# Mutating a nanobody against a phosphate transport regulator

Our target was a phosphate transport regulator from Bacillales: MIFNRSKDSVFYHTLVEAASNIVEAMQLFRQNVETLQHKEDYAEKLKDLENKGDEFTHILIRELNSTFVTPMDREDIKELAIKLDDILDGVEACASRFVYYNVEKTTPYLMQFAELLEKVAEHLQEAFIALQKREFPTIQNLVVEINLVENQADRLMRQSVGSLFEEQKDPVELIKMKELYEKLEGVTDSAEDLADVLESVVMKYA

Our starting binder was this nanobody: DVQLQESGGGLVQAGGSLRLSCAASGSTSGIFSMGWWRQAPGKEREFVARIDHRLSTFLADSVKGRFTISIDSAENTLALQMNRLKPEDTAVYYCFASDGLYYWGQGTQVTVSS

The site was mostly helical, with target E115 central to the interface. Around it lay a charged patch at R30 and E34, a more nonpolar one at P108 and M111, the charged trio E118, K119 and E122, and a helical stretch from E145 to Q159.

All structures and binding effects here were predicted by computation, and none was measured. Numbering is sequential along each chain and follows no antibody scheme. Each design was made from the best so far, which we will call the baseline.

## F32K/L101Y

We began with two mutations. Binder F32, in CDR1, rested against target E115, and binder L101, in CDR3, against target L156. Judged against the starting baseline, the variant's predicted hold was far looser. No reliable pose emerged, so we could not tell which mutation did the damage.

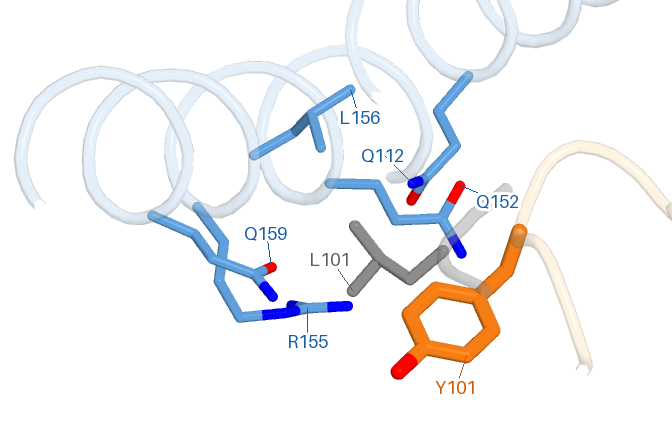
L101Y is shown with the old side chain in gray, the new one in orange, and target Q112, Q152, R155, L156 and Q159 in blue. In every panel, a dashed line is a polar contact in that particular model; some don't hold up in repeat predictions, and the text doesn't count them.

## F58N

Binder F58, in CDR2, lay against target R30 and E34. F58N was predicted to make a better binder, and it became the baseline. The asparagine hydrogen-bonded to both residues and still touched E34. A polar amide probably suited this charged patch better than a phenyl ring, even though binder R50 lost its salt bridge to target E34 and binder Y102 its hydrogen bond to target E115.

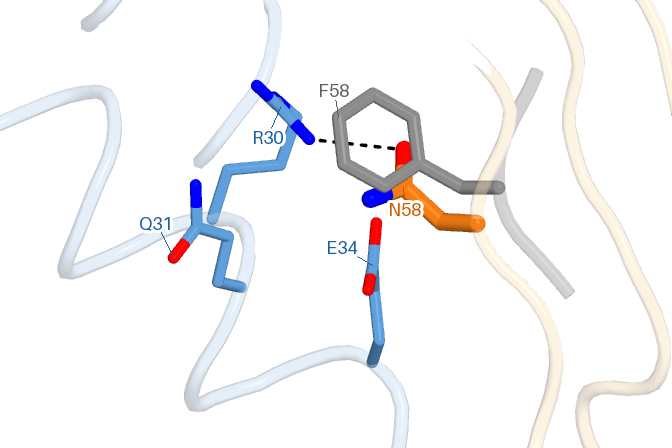
F58N is shown beside target R30, Q31 and E34.

## R50G/L101F

Binder R50, in CDR2, formed a salt bridge with target E115 while sitting near the like-charged target R30. Binder L101 touched target L156. This variant was modelled as binding far less tightly than the baseline. It could not be placed with confidence. Losing the salt bridge was a plausible cause, but the phenylalanine may have contributed.

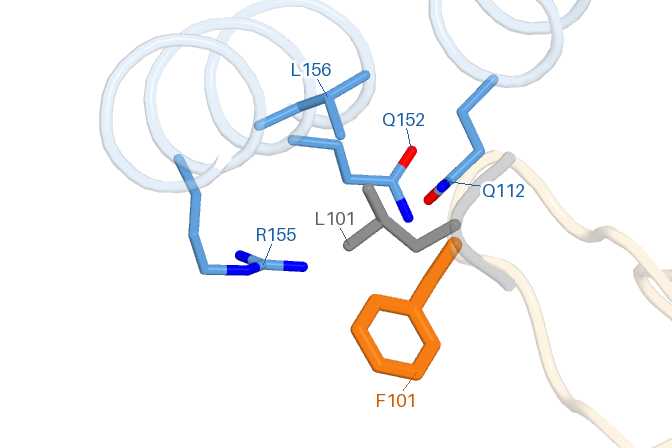
L101F is shown with target Q112, Q152, R155 and L156.

## Y102Q

In CDR3, binder Y102 leaned on target P108 and Q112 and made a backbone hydrogen bond with the latter. With glutamine there, the computed hold was far looser than the baseline's. There was no dependable pose to inspect, though the result suggested that a flexible amide could not replace the ring's broad packing surface.

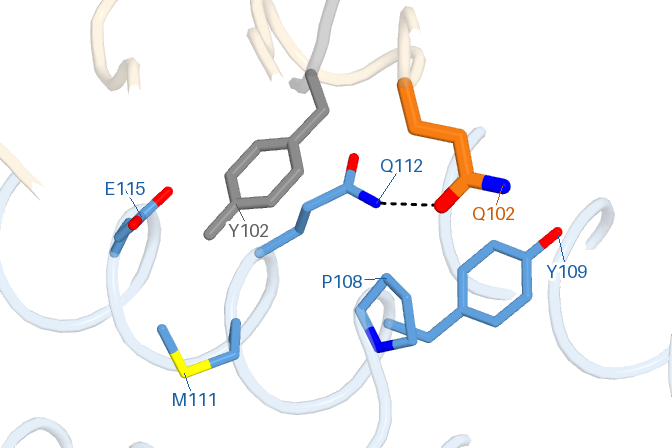
Y102Q is shown among target P108, Y109, M111, Q112 and E115.

## R50G/S98N

Both of these binder residues engaged target E115, R50 through its salt bridge and S98, in CDR3, through a hydrogen bond. The pair was predicted to leave a much poorer binder than the baseline, with no convincing pose. Changing two partners of one glutamate may have undone an anchor, although neither mutation was tested alone.

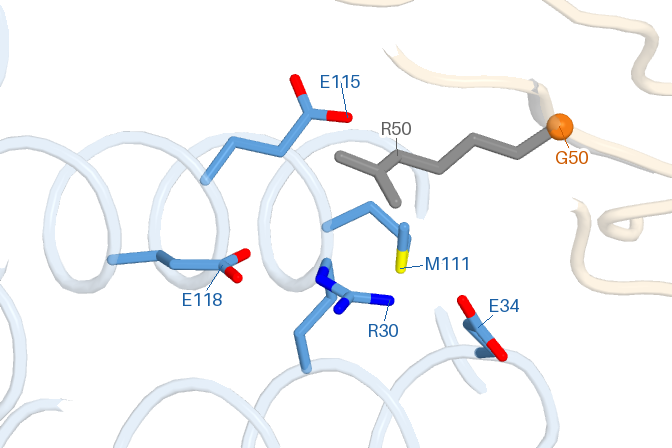
R50G, laid onto the earlier design's pose, is shown with target R30, E34, M111, E115 and E118.

## F32W

Back in CDR1, binder F32 packed only against target E115. The tryptophan variant was predicted to bind more tightly than the baseline, and F32W was carried forward with F58N. The larger ring reached target K119 and E122 as well as E115, probably covering the nonpolar stems of their side chains. Binder R50 also regained its salt bridge to target E34, and binder D99 added a backbone hydrogen bond with target K119.

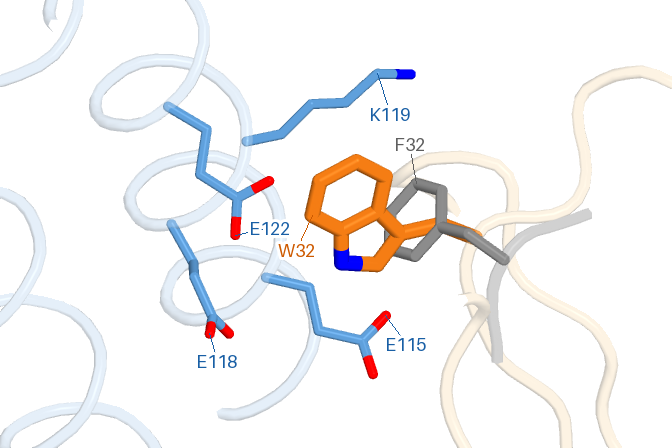
F32W is shown against target E115, E118, K119 and E122.

## L101S

In this baseline, binder L101 nestled against target Q152 and L156. With serine in its place, the predicted grip was far looser. The small side chain only grazed target Q112 and Q152, and binder D99 lost a hydrogen bond to Q152. Here position 101 changed alone, so we had better grounds to infer that its nonpolar bulk mattered.

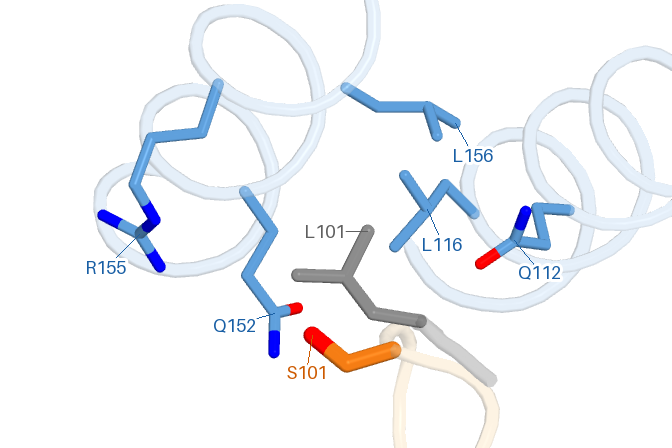
L101S is shown near target Q112, L116, Q152, R155 and L156.

## G100Y

Binder G100, in CDR3, had no side chain and only brushed target Q112, L116 and Q152. G100Y was predicted to give a poorer binder than the baseline. The tyrosine did pack against target K119, L148 and V149 and hydrogen-bond to E145. However, binder D99 lost both hydrogen bonds with target Q152, binder R50 lost its bridge to target E34, and binder D52 came near the like-charged target E118. Those costs may have outweighed the gains.

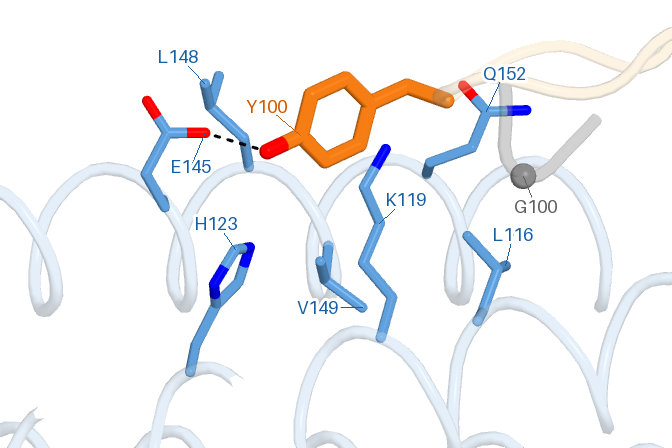
G100Y is shown with target K119, E145, L148, V149 and Q152.

## D99E

Next door, binder D99 made backbone hydrogen bonds with target K119 and Q152, plus another hydrogen bond to Q152. The glutamate variant was computed to bind about as tightly as the baseline, which stayed in place. Of those bonds, only the backbone one with Q152 survived, and binder L101 also stopped packing on that residue. Apparently these contacts could be spared here.

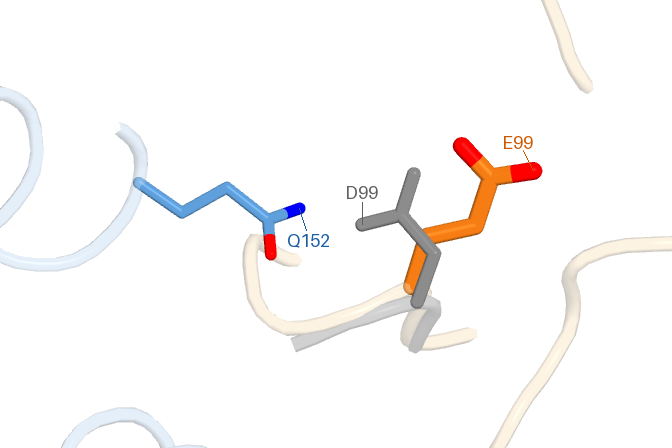
D99E is shown beside target Q152.

## S33A

Binder S33, in CDR1, hydrogen-bonded to target E115. Judged against the baseline, the alanine variant's predicted hold was looser. Alanine scarcely reached E115, and binder R50 lost its bridge to target E34. Binder Y102 gained packing and a hydrogen bond with target E115, but this seemingly did not make up for the missing serine hydroxyl.

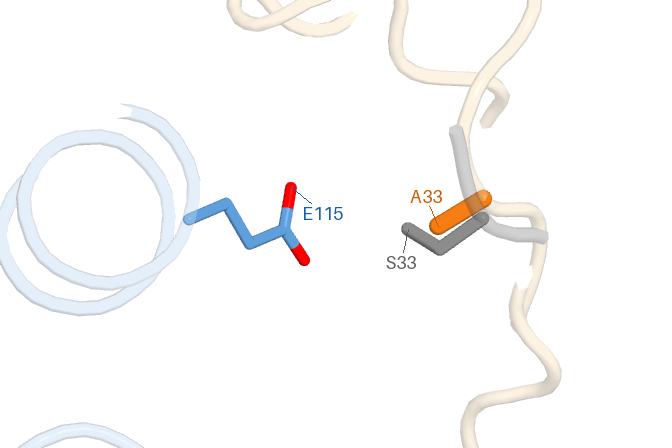
S33A is shown beside target E115.

## D99E/G100Y

This design changed both binder D99, which bonded to target K119 and Q152, and binder G100, which made only glancing contact. Together, the mutations were predicted to make a better binder, and both entered the baseline.

Binder E99 kept the backbone bond with target K119, while Y100 packed against target L116, K119, L148, V149 and Q152 and hydrogen-bonded to E145. Binder W32 gained contact with target E118, which binder D52 also approached, and binder Y102 traded target P108 for E115.

Recall that, in the predictions, G100Y alone had hurt and D99E alone had been neutral. Perhaps glutamate let the loop seat the tyrosine more fully, as the added packing on target L116 and Q152 suggested.

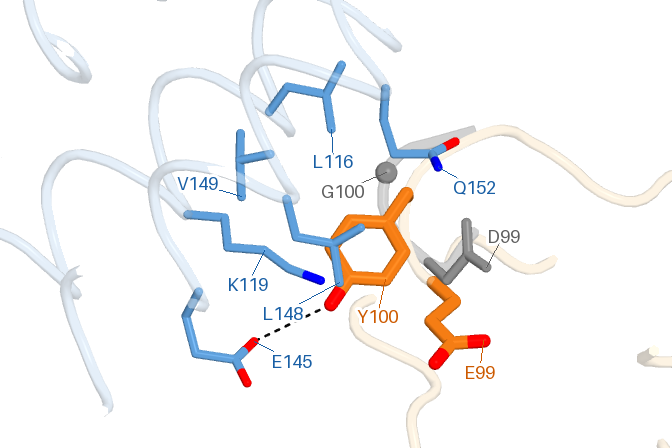
D99E/G100Y is shown with target L116, K119, E145, L148, V149 and Q152.

## Y100L

Binder Y100 now spanned the surface from target L116 to V149 and bonded to E145. The leucine variant was predicted to bind less tightly than the baseline. It kept most of the packing but lost target L148 and the E145 bond, and binder E99 lost its backbone bond with target K119. Tyrosine's reach and hydroxyl probably offered more than nonpolar bulk alone.

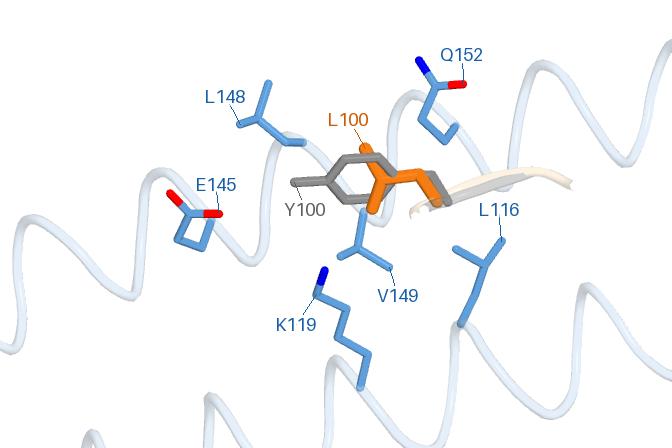
Y100L is shown with target L116, K119, E145, L148, V149 and Q152.

## W32Y/H53S

Binder W32 covered target E118, K119 and E122, while binder H53, in CDR2, hydrogen-bonded to that same E122. Against the baseline, the double variant's modelled hold was far looser. The tyrosine packed on target E115 and K119, and the serine found no lasting partner. Both positions had let go of E122, a likely cost, but we could not divide the blame.

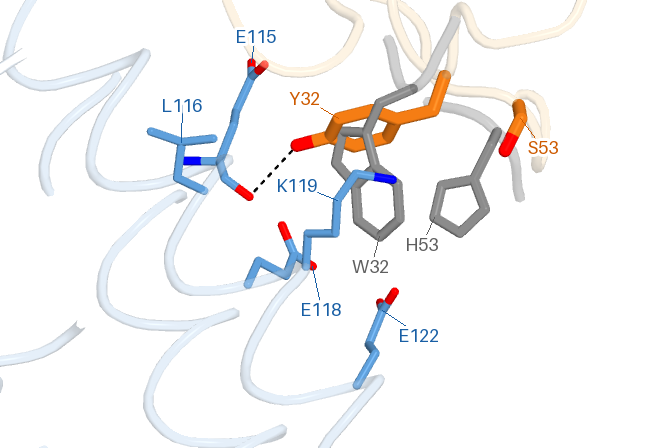
W32Y/H53S is shown with target E115, L116, E118, K119 and E122.

## R50L/N58W

Binder R50 bridged to target E115 and touched R30, while binder N58 hydrogen-bonded to target R30 and touched E34. These mutations were predicted to leave a far poorer binder than the baseline. No trustworthy pose remained. Two hydrophobic replacements presumably suited this charged surface badly, although their separate effects were unknown.

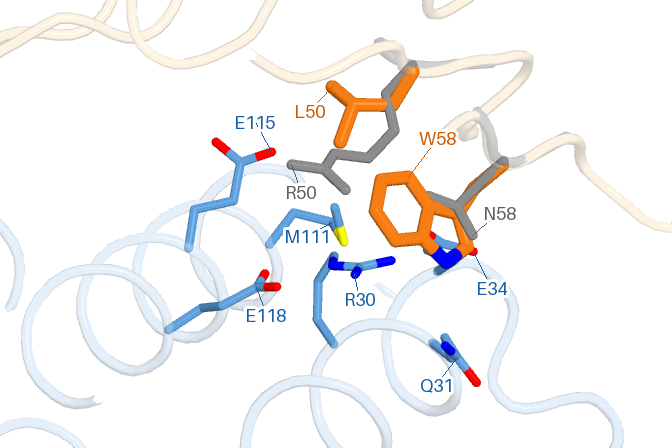
R50L/N58W, laid onto the earlier design's pose, is shown with target R30, E34, M111 and E115.

## L101N

Binder L101 still rested on target L156. The asparagine variant was expected to bind less tightly than the baseline. It gained a hydrogen bond to target Q152 but gave up L156. Binder Y100 also lost packing on target L116 and Q152, and binder S98 its bond to target E115. Leucine may therefore have helped position the surrounding loop.

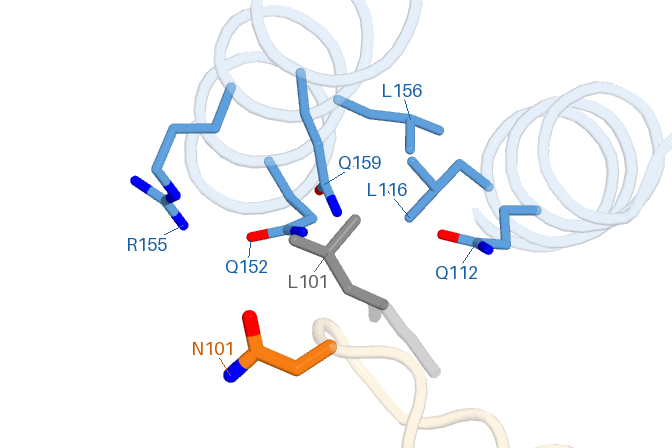
L101N is shown near target Q112, L116, Q152, R155 and L156.

## R50G/Y102G

Binder R50 supplied a salt bridge to target E115, and binder Y102 lay against target Q112 and E115. With glycine at both positions, the predicted hold was far looser than the baseline's. The pose was too uncertain to read. Stripping away two large side chains probably removed both charge pairing and packing, and may have made the loops floppier.

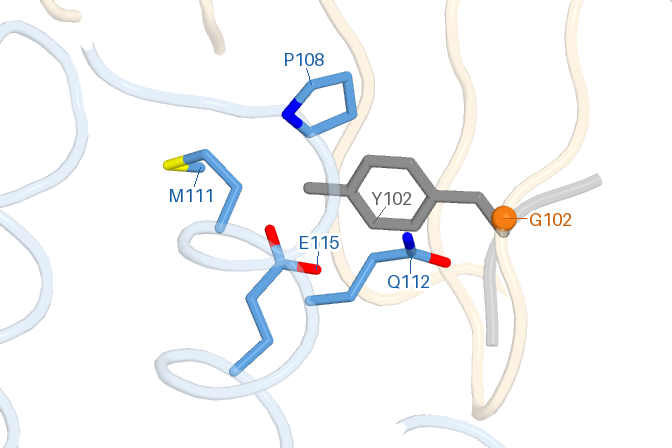
Y102G is shown with target P108, M111, Q112 and E115.

## Y102L

Besides packing on target Q112 and E115, binder Y102 made a backbone hydrogen bond with Q112. Y102L was predicted to give a much poorer binder than the baseline. Leucine kept only the Q112 packing. Binder S98 and E99 lost their hydrogen bonds, and binder Y100 lost target L116, although binder R50 gained a bridge to target E118. As with glutamine, the likely lesson was that the tyrosine ring helped seat CDR3.

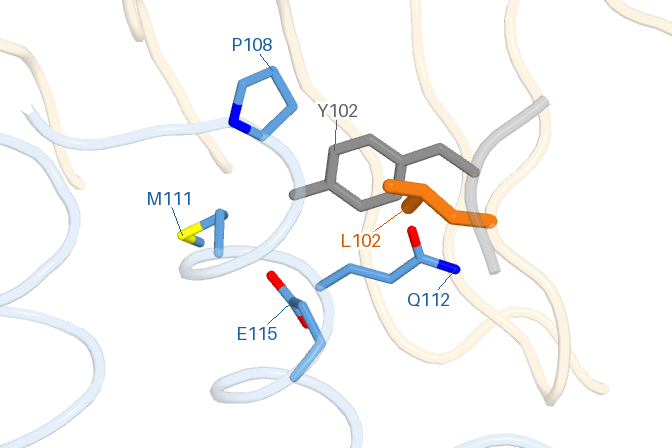
Y102L is shown with target P108, M111, Q112 and E115.

## F32W/F58N/D99E/G100Y

The best design overall carried these four mutations: DVQLQESGGGLVQAGGSLRLSCAASGSTSGIWSMGWWRQAPGKEREFVARIDHRLSTNLADSVKGRFTISIDSAENTLALQMNRLKPEDTAVYYCFASEYLYYWGQGTQVTVSS

It was predicted to bind far better than the starting nanobody, and its interface was modelled with confidence.

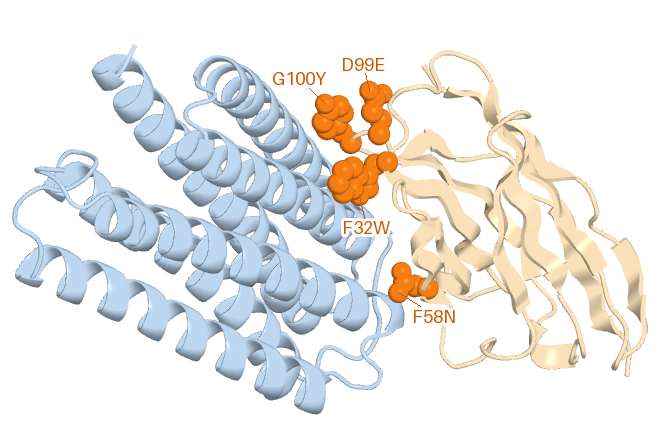
The whole complex is shown with the target in pale blue, the binder in pale orange, and the F32W/F58N/D99E/G100Y side chains as orange spheres.

So what did this target want? The predictions favored polar partners around target E115: an arginine at binder position 50 and serines at 33 and 98, although only S33 was tested alone. They preferred a polar asparagine at 58, facing target R30 and E34, and a broad tryptophan at 32, across target E118, K119 and E122. Binder H53 and R54 met E122 with a hydrogen bond and a salt bridge.

In CDR3, they favored tyrosine at 100, reaching target E145, but only alongside glutamate at 99. They also favored leucine at 101 against target L156 and tyrosine at 102 against target Q112. The binder's framework contributed contacts that were never tested, with W37 and W104 on the patch around target P108, F47 on target E34, and D61 bonded to target H38.

The predictions argued against small polar residues at binder position 101, against losing the ring at 102 or the hydroxyl at 33, and against every pair of mutations that removed R50. They also cautioned against judging a mutation by its own new contacts, since its neighbors could lose theirs.